The target was phosphoribosyl-AMP cyclohydrolase from Zymomonas mobilis subsp. mobilis, an enzyme of histidine biosynthesis.

Target sequence: MQNDQDYGNKLNPAWDEKGLITAVLTDAKTGLLLMVAHMNKESFELSMATKEATFWSRSRKKIWRKGEESGHVMKIQEIRIDCDQDTLWLKVIPMGPACHTGAQSCFYRLVEDGHLVTIPKDKI

The starting design was a minibinder of 90 residues: GDFEEFLKKFEKIVEKYKDDEEKLYKEGFKLAKEYAKKKGFTKFPESLDLKRVMVLAAIIIYEDVKNHGESLEEAEERLEYVFKFFEALQ

A model of the two together, with the target as the first chain:
Amino acid sequence: MQNDQDYGNKLNPAWDEKGLITAVLTDAKTGLLLMVAHMNKESFELSMATKEATFWSRSRKKIWRKGEESGHVMKIQEIRIDCDQDTLWLKVIPMGPACHTGAQSCFYRLVEDGHLVTIPKDKI
Amino acid sequence: GDFEEFLKKFEKIVEKYKDDEEKLYKEGFKLAKEYAKKKGFTKFPESLDLKRVMVLAAIIIYEDVKNHGESLEEAEERLEYVFKFFEALQ
Repeated sequence: MQNDQDYGNKLNPAWDEKGLITAVLTDAKTGLLLMVAHMNKESFELSMATKEATFWSRSRKKIWRKGEESGHVMKIQEIRIDCDQDTLWLKVIPMGPACHTGAQSCFYRLVEDGHLVTIPKDKI
Repeated sequence: GDFEEFLKKFEKIVEKYKDDEEKLYKEGFKLAKEYAKKKGFTKFPESLDLKRVMVLAAIIIYEDVKNHGESLEEAEERLEYVFKFFEALQ
């Protein structure tokens, strides 16, 4: 019999031992990798219901809607889930910088020879 | 309109129960369900977890109108999508 998790049509996220799933966000227009965060069941359901990316903050232990105070929300265009349903891929339209530092993407530094090299903003 | 009246009633619930999460979700769900029935929806969350998520979605939309300048038309469409989403889950 085929494994339902890999081949079925049932949405059954493989929550980890803390009730979380990894969420990867890309810019729907450019494909740029924006950020990686976590969702619990509640924040995932809220994301689907509102079409605005909402996460679980491990450090604050609360739900966090990206950009809720600034208006720079992440408008969800498409959600994919990987083959064993343990990672979500959200294609979003960011209404502002994805990173709290003001950067377009949280991935603005190269790891090079054991240290970090900041990528110029025009090359991100 | 019915949506503006809903928002006014919903605001009172949010303000009255801002420090009472249990009552906020209970009364918020009751009002949202009554409004959704007027819009023709017939299936609603039965688990406490899903009821809470529906109320949280309504709170987000309400706050976007109050604090972030979202138009009433856009907010109404978003709330109807919330109801459709939860109806499809049932």

The site combined a target helix bearing Glu42, Glu45, Leu46, Met48, Ala49 and Thr50 with charged neighbours, including Lys51, Glu52, Arg65 and Glu68. The binder faced it with its third and fourth helices. All structures and outcomes here came from computational prediction, with nothing measured experimentally. Each mutant was made from, and compared with, the best design up to that point, termed the parent sequence.

## Mutant 1: Ala57Leu

Ala57Leu enlarged a residue in the binder's third helix that only grazed the target's Leu46 and Thr50. Predicted binding was far weaker. The mutant could not be placed reliably on the target, possibly because this position left little room for a larger side chain.

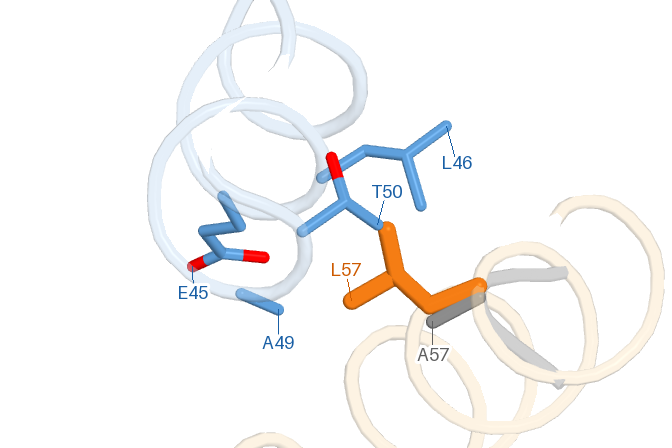
Ala57Leu overlaid on the parent's pose, with the old side chain gray, the new one orange, and target residues including Leu46 and Thr50 blue. Throughout, dashed lines are the polar contacts of just the one model drawn; only those that persist from model to model count as bonds in the text.

## Mutant 2: Ala57Glu + Phe86Trp

The same alanine became glutamate, while Phe86, which rested against target Ala49 from the fourth helix, became tryptophan. This pair was predicted to bind much worse, and no dependable binding arrangement emerged. Burying a charge or crowding in a larger ring could each have been responsible.

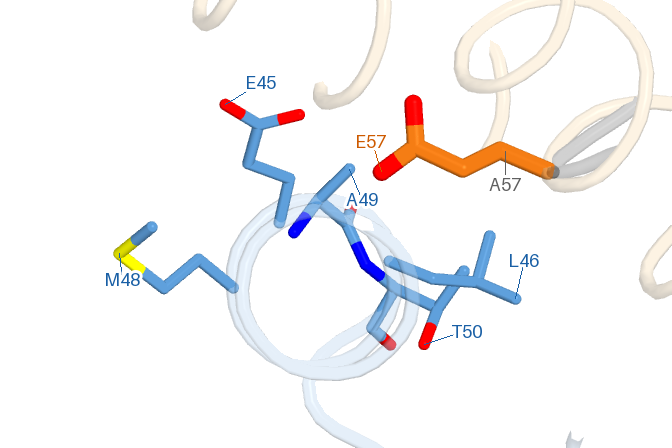
Ala57Glu overlaid on the parent's pose, near target Leu46, Ala49 and Thr50.

## Mutant 3: Leu56Phe + Phe85His

These mutations replaced Leu56 of the third helix, which contacted target Glu42 and Leu46, and Phe85 of the fourth, which covered target Met48 and Ala49. Predicted binding weakened. Phe56 retained only Leu46, while His85 kept both partners and hydrogen-bonded to target Glu45. Binder His68 lost its hydrogen bond to the backbone of target Glu68, suggesting that the new bond did not offset a poorer overall fit.

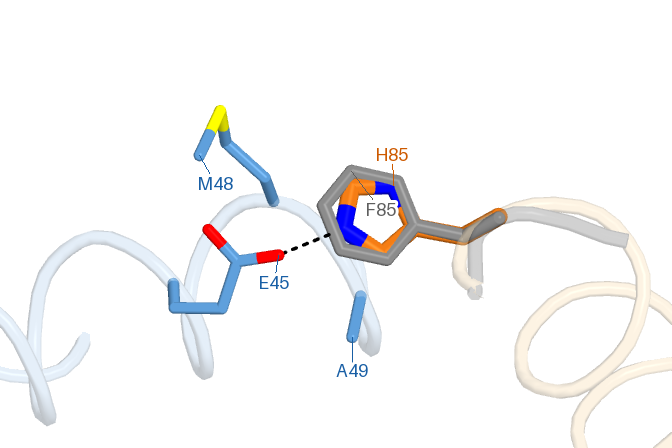
Phe85His beside target Glu45, Met48 and Ala49.

## Mutant 4: Tyr81Phe + Phe86Ile

Both mutations fell in the fourth helix, where Tyr81 lay against target Ala49 and Lys51, and Phe86 against Ala49. Together they were expected to hurt binding. Phe81 preserved the tyrosine's contacts, but Ile86 had no consistent partner. Losing the reach of the ring at position 86 was a plausible cause, although the missing tyrosine hydroxyl may also have mattered.

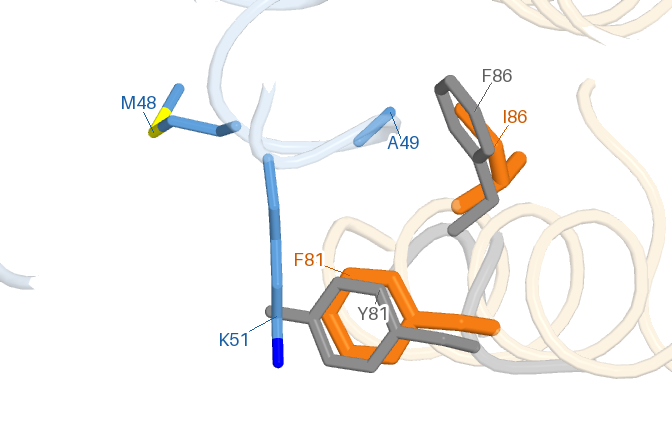
Tyr81Phe + Phe86Ile with target Met48, Ala49 and Lys51.

## Mutant 5: Val53Trp + Ile60His

In the third helix, tryptophan replaced Val53, which sat among target Glu42, Glu45 and Leu46, and histidine replaced Ile60, which touched target Arg65. Predicted binding was much weaker, with the binder's placement left uncertain. A bulky indole might have held the helices apart, but its effect was not isolated.

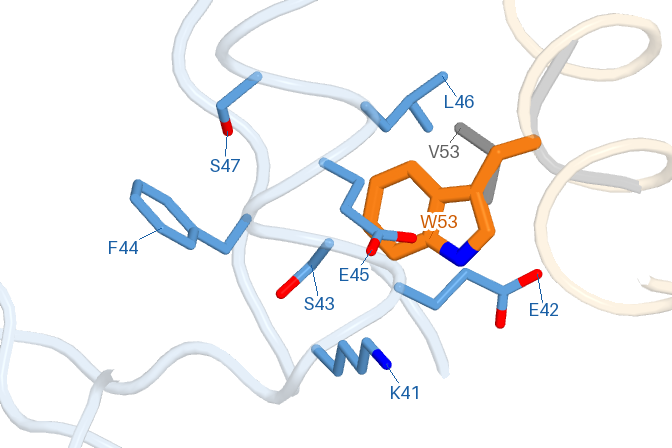
Val53Trp overlaid on the parent's pose, among target Glu42, Glu45 and Leu46.

## Mutant 6: Ala57Pro + Asp64Glu

Proline replaced Ala57, beside target Leu46 and Thr50, and glutamate replaced Asp64, which formed a salt bridge with target Arg65. The mutant was predicted to bind far worse and gave no trustworthy complex. Proline, lacking a backbone amide hydrogen, may have distorted the third helix, and the longer acid may have misaligned the salt bridge.

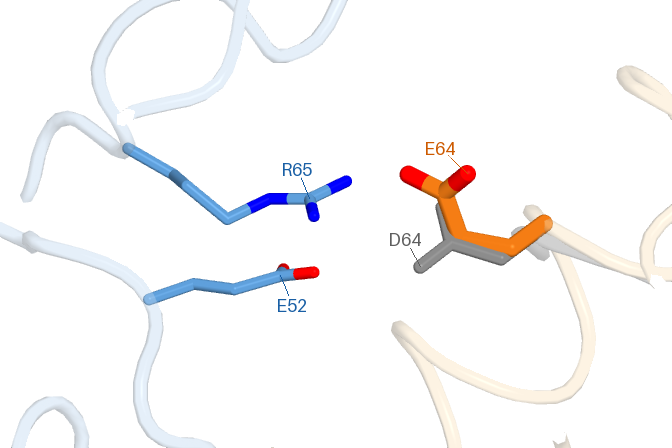
Asp64Glu overlaid on the parent's pose, with target Glu52 and Arg65.

## Mutant 7: Ile60His + Arg78Glu

Ile60His, next to target Arg65, was paired with a charge reversal at Arg78, a fourth-helix residue that bridged to target Glu52 while lying near Arg65. The combination weakened predicted binding. His60 touched target Leu46 as well as Arg65, and Glu78 formed a salt bridge with target Lys75. However, Glu78 also faced the negative Glu52, a repulsion that may have outweighed these gains.

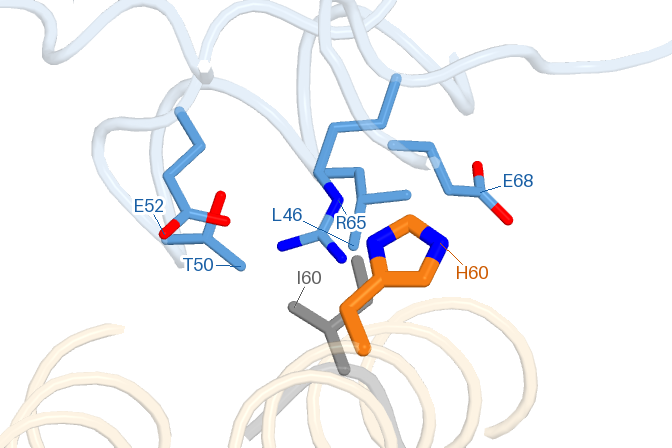
Ile60His with target Leu46, Arg65 and their neighbours.

## Mutant 8: Leu50Gln + Ile60Met

These third-helix mutations altered Leu50, which skimmed target Glu45, and Ile60, which leaned on target Arg65. Predicted binding was stronger, and the mutant became the parent sequence. Gln50 remained peripheral, whereas Met60 spanned target Leu46 and Arg65. The longer, flexible methionine offered a likely explanation, though neither mutation was tested alone.

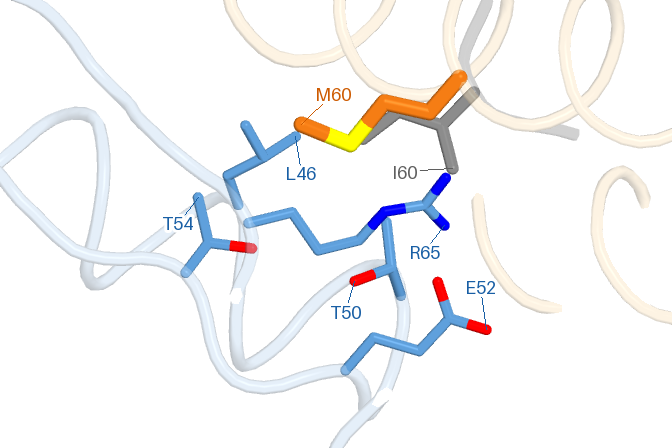
Ile60Met among target Leu46, Thr50 and Arg65.

## Mutant 9: Arg78Lys

Arg78Lys exchanged one basic side chain for another at the salt bridge to target Glu52. Predicted binding was essentially unchanged, so the parent sequence kept arginine. Lysine preserved both the bridge and the proximity to target Arg65, suggesting that positive charge mattered more than the group carrying it.

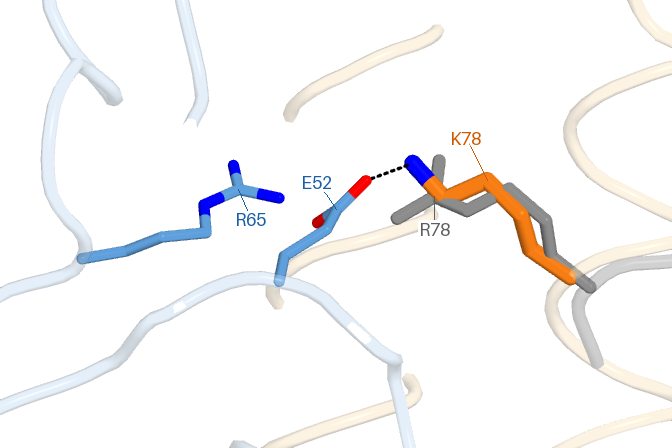
Arg78Lys with target Glu52 and Arg65.

## Mutant 10: Tyr81Trp

Tyr81Trp enlarged the ring lying across target Ala49 and Lys51. This mutant was predicted to bind worse. Tryptophan held on to Lys51 but lost Ala49, perhaps because its fused rings could not settle as closely against the target helix.

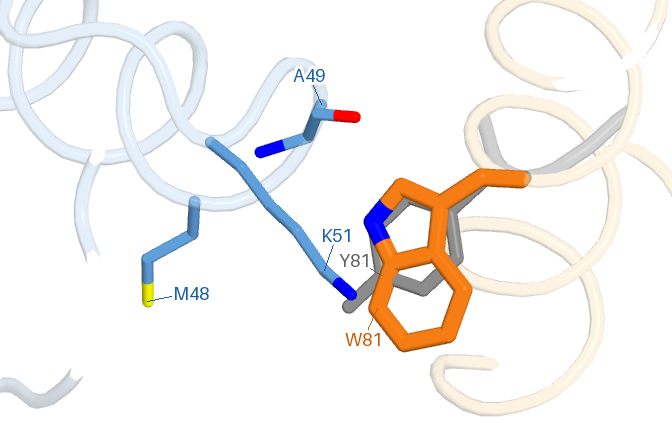
Tyr81Trp beside target Met48, Ala49 and Lys51.

## Mutant 11: Asp49Ser

Asp49Ser removed a third-helix acid that had no persistent contact with the target. The mutation was expected to help binding and was carried forward. Ser49 hydrogen-bonded to target Glu42, although binder Leu56 no longer touched that residue. A neutral hydrogen-bond donor probably suited this acidic patch better than another negative charge.

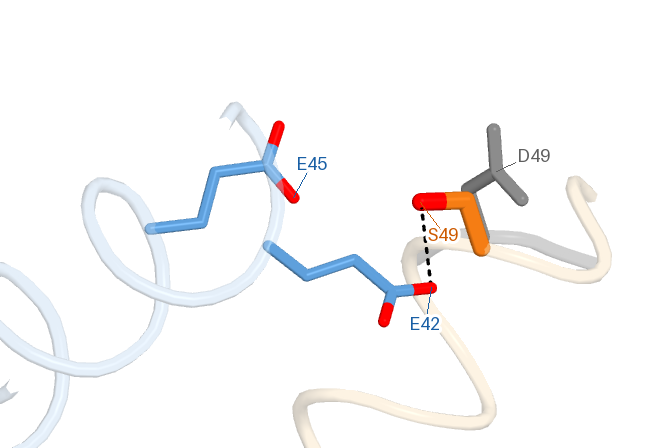
Asp49Ser with target Glu42 and Glu45.

## Mutant 12: His68Gln + Tyr81Lys

Glutamine replaced the binder's loop residue His68, which bonded to the backbone of target Glu68 and touched Gly71, while lysine replaced Tyr81 over target Ala49 and Lys51. Predicted binding became far weaker. Gln68 merely brushed target Glu68 and Glu69, and Lys81 scarcely reached Ala49. Two anchoring points had apparently loosened, and a new contact between binder Val82 and Ala49 did not compensate.

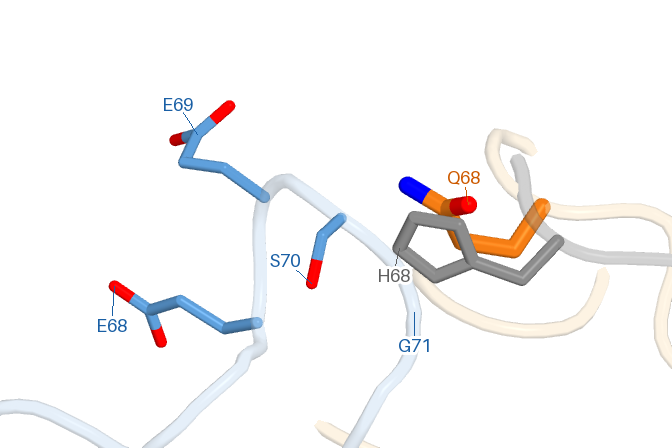
His68Gln alongside target Glu68 through Gly71.

## Mutant 13: Ser49Asn + Phe85Val

This pair changed Ser49, the hydrogen-bond partner of target Glu42, and Phe85, which covered target Met48 and Ala49. It was expected to hurt binding greatly. Asn49 touched Glu42 without the hydrogen bond, and the smaller Val85 kept both neighbours. Some contacts appeared elsewhere, but binder His68 let go of target Glu68 and Gly71, hinting at a shift of the whole interface.

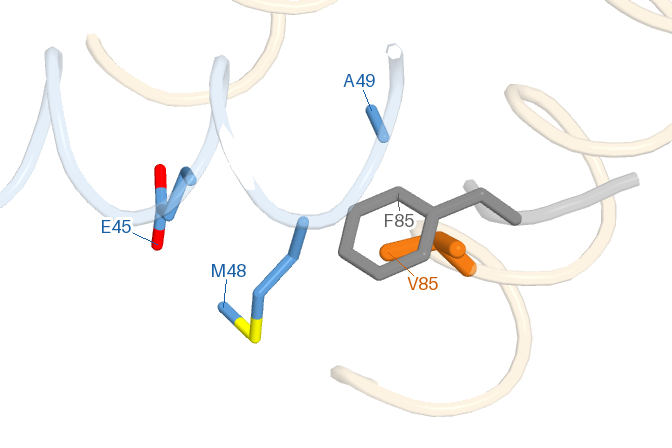
Phe85Val near target Glu45, Met48 and Ala49.

## Mutant 14: Leu56Ile

Leu56Ile moved the branch point of a side chain resting on target Leu46. Predicted binding was weaker. Isoleucine still met Leu46, so the contacts did not explain the difference.

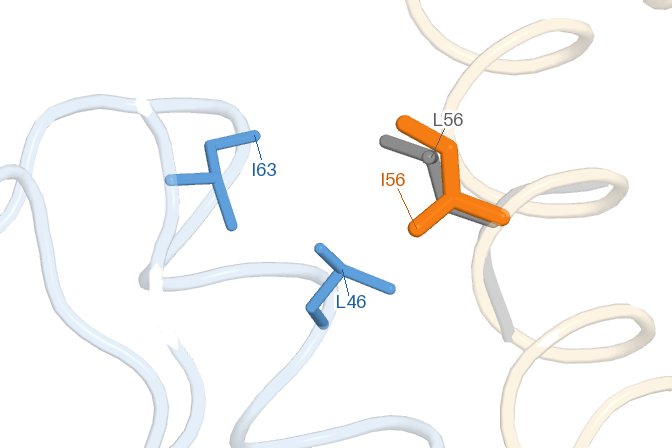
Leu56Ile with target Leu46 and Ile63.

## Mutant 15: Arg78Asn + Tyr81Asp

Short polar residues replaced Arg78, paired with target Glu52, and Tyr81, set against target Ala49 and Lys51. The mutant was predicted to bind much worse. Neither new residue maintained contact, so the fourth helix probably suffered from losing a salt bridge and aromatic packing together.

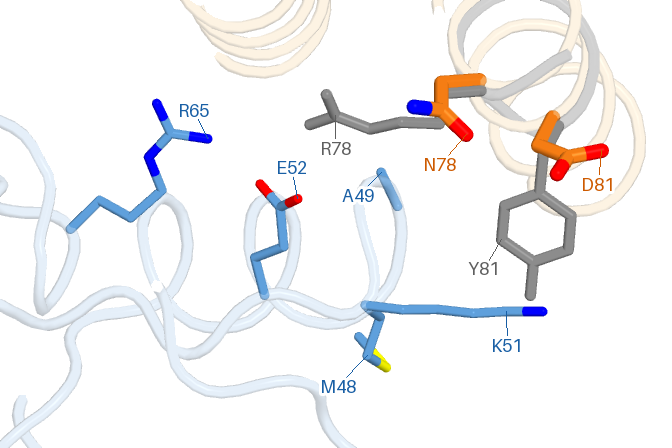
Arg78Asn + Tyr81Asp opposite target Ala49, Lys51, Glu52 and Arg65.

## Mutant 16: Met60Tyr + Glu63Arg

In the third helix, tyrosine replaced Met60, which spanned target Leu46 and Arg65, and arginine replaced Glu63, which lay near the similarly charged target Glu68. The mutant was predicted to bind better, and both mutations entered the parent sequence. Tyr60 kept methionine's partners and added Glu68, with which Arg63 formed a salt bridge. Broader packing and the switch from repulsion to attraction may both have contributed.

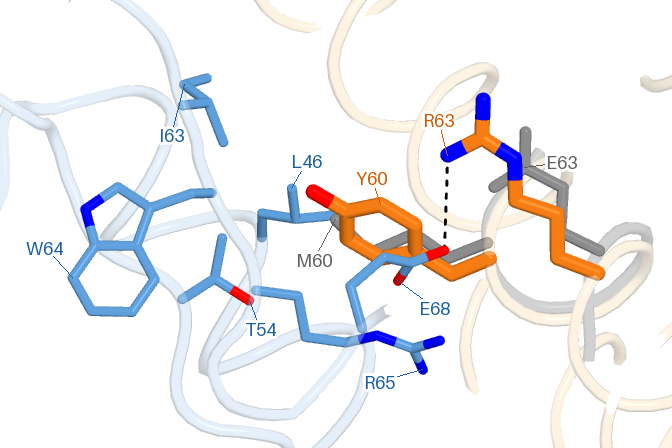
Met60Tyr + Glu63Arg with target Leu46, Arg65 and Glu68.

## Mutant 17: Arg63Lys

Arg63Lys shortened the residue bridging to target Glu68. Predicted binding stayed about the same, and arginine was retained. Lys63 made only glancing contact with Glu68, which suggested that the salt bridge itself was dispensable. The preceding gain may have owed more to Tyr60 or to relief of charge repulsion.

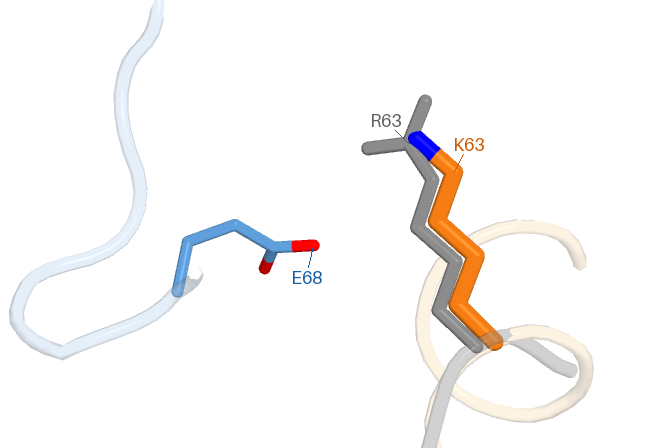
Arg63Lys beside target Glu68.

## The final design and the target's preferences

Mutant 16 was the best design, with far stronger predicted binding than the start and a confidently modelled interface. It carried Asp49Ser + Leu50Gln + Ile60Tyr + Glu63Arg.

Final sequence: GDFEEFLKKFEKIVEKYKDDEEKLYKEGFKLAKEYAKKKGFTKFPESLSQKRVMVLAAIYIYRDVKNHGESLEEAEERLEYVFKFFEALQ

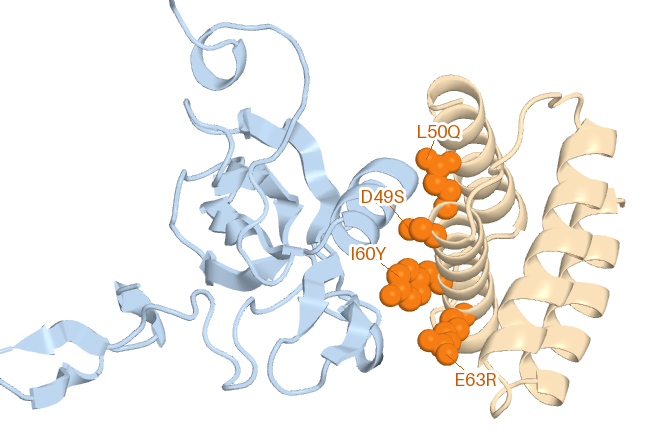
The final complex, with the target pale blue, the binder pale orange, and side chains differing from the start as orange spheres.

The predictions favored a closely fitted nonpolar centre. From the binder's third helix, Val53, Leu56 and Tyr60 gathered around target Leu46, with the large residue at position 60 also reaching Arg65 and Glu68. From the fourth, the single aromatic rings of Tyr81, Phe85 and Phe86 covered the patch formed by target Met48, Ala49 and Lys51.

Around this centre, they favored complementary polar groups: a small hydrogen-bond donor at binder position 49 for target Glu42, and arginine or lysine at positions 63 and 78, near target Glu68 and Glu52. Binder Arg52 and Asp64 supplied salt bridges to target Glu42 and Arg65 respectively, and binder His68 held the target backbone.

On the same predictions, the clearest choices to avoid were isoleucine at binder position 56, tryptophan at 81 and aspartate at 49. Position 57 was best left as alanine, since every mutant that replaced it lacked a reliable modelled complex. Paired mutations argued, less directly, against bulk at position 53, loss of positive charge at 78, and replacement of the fourth helix's rings with small or polar side chains.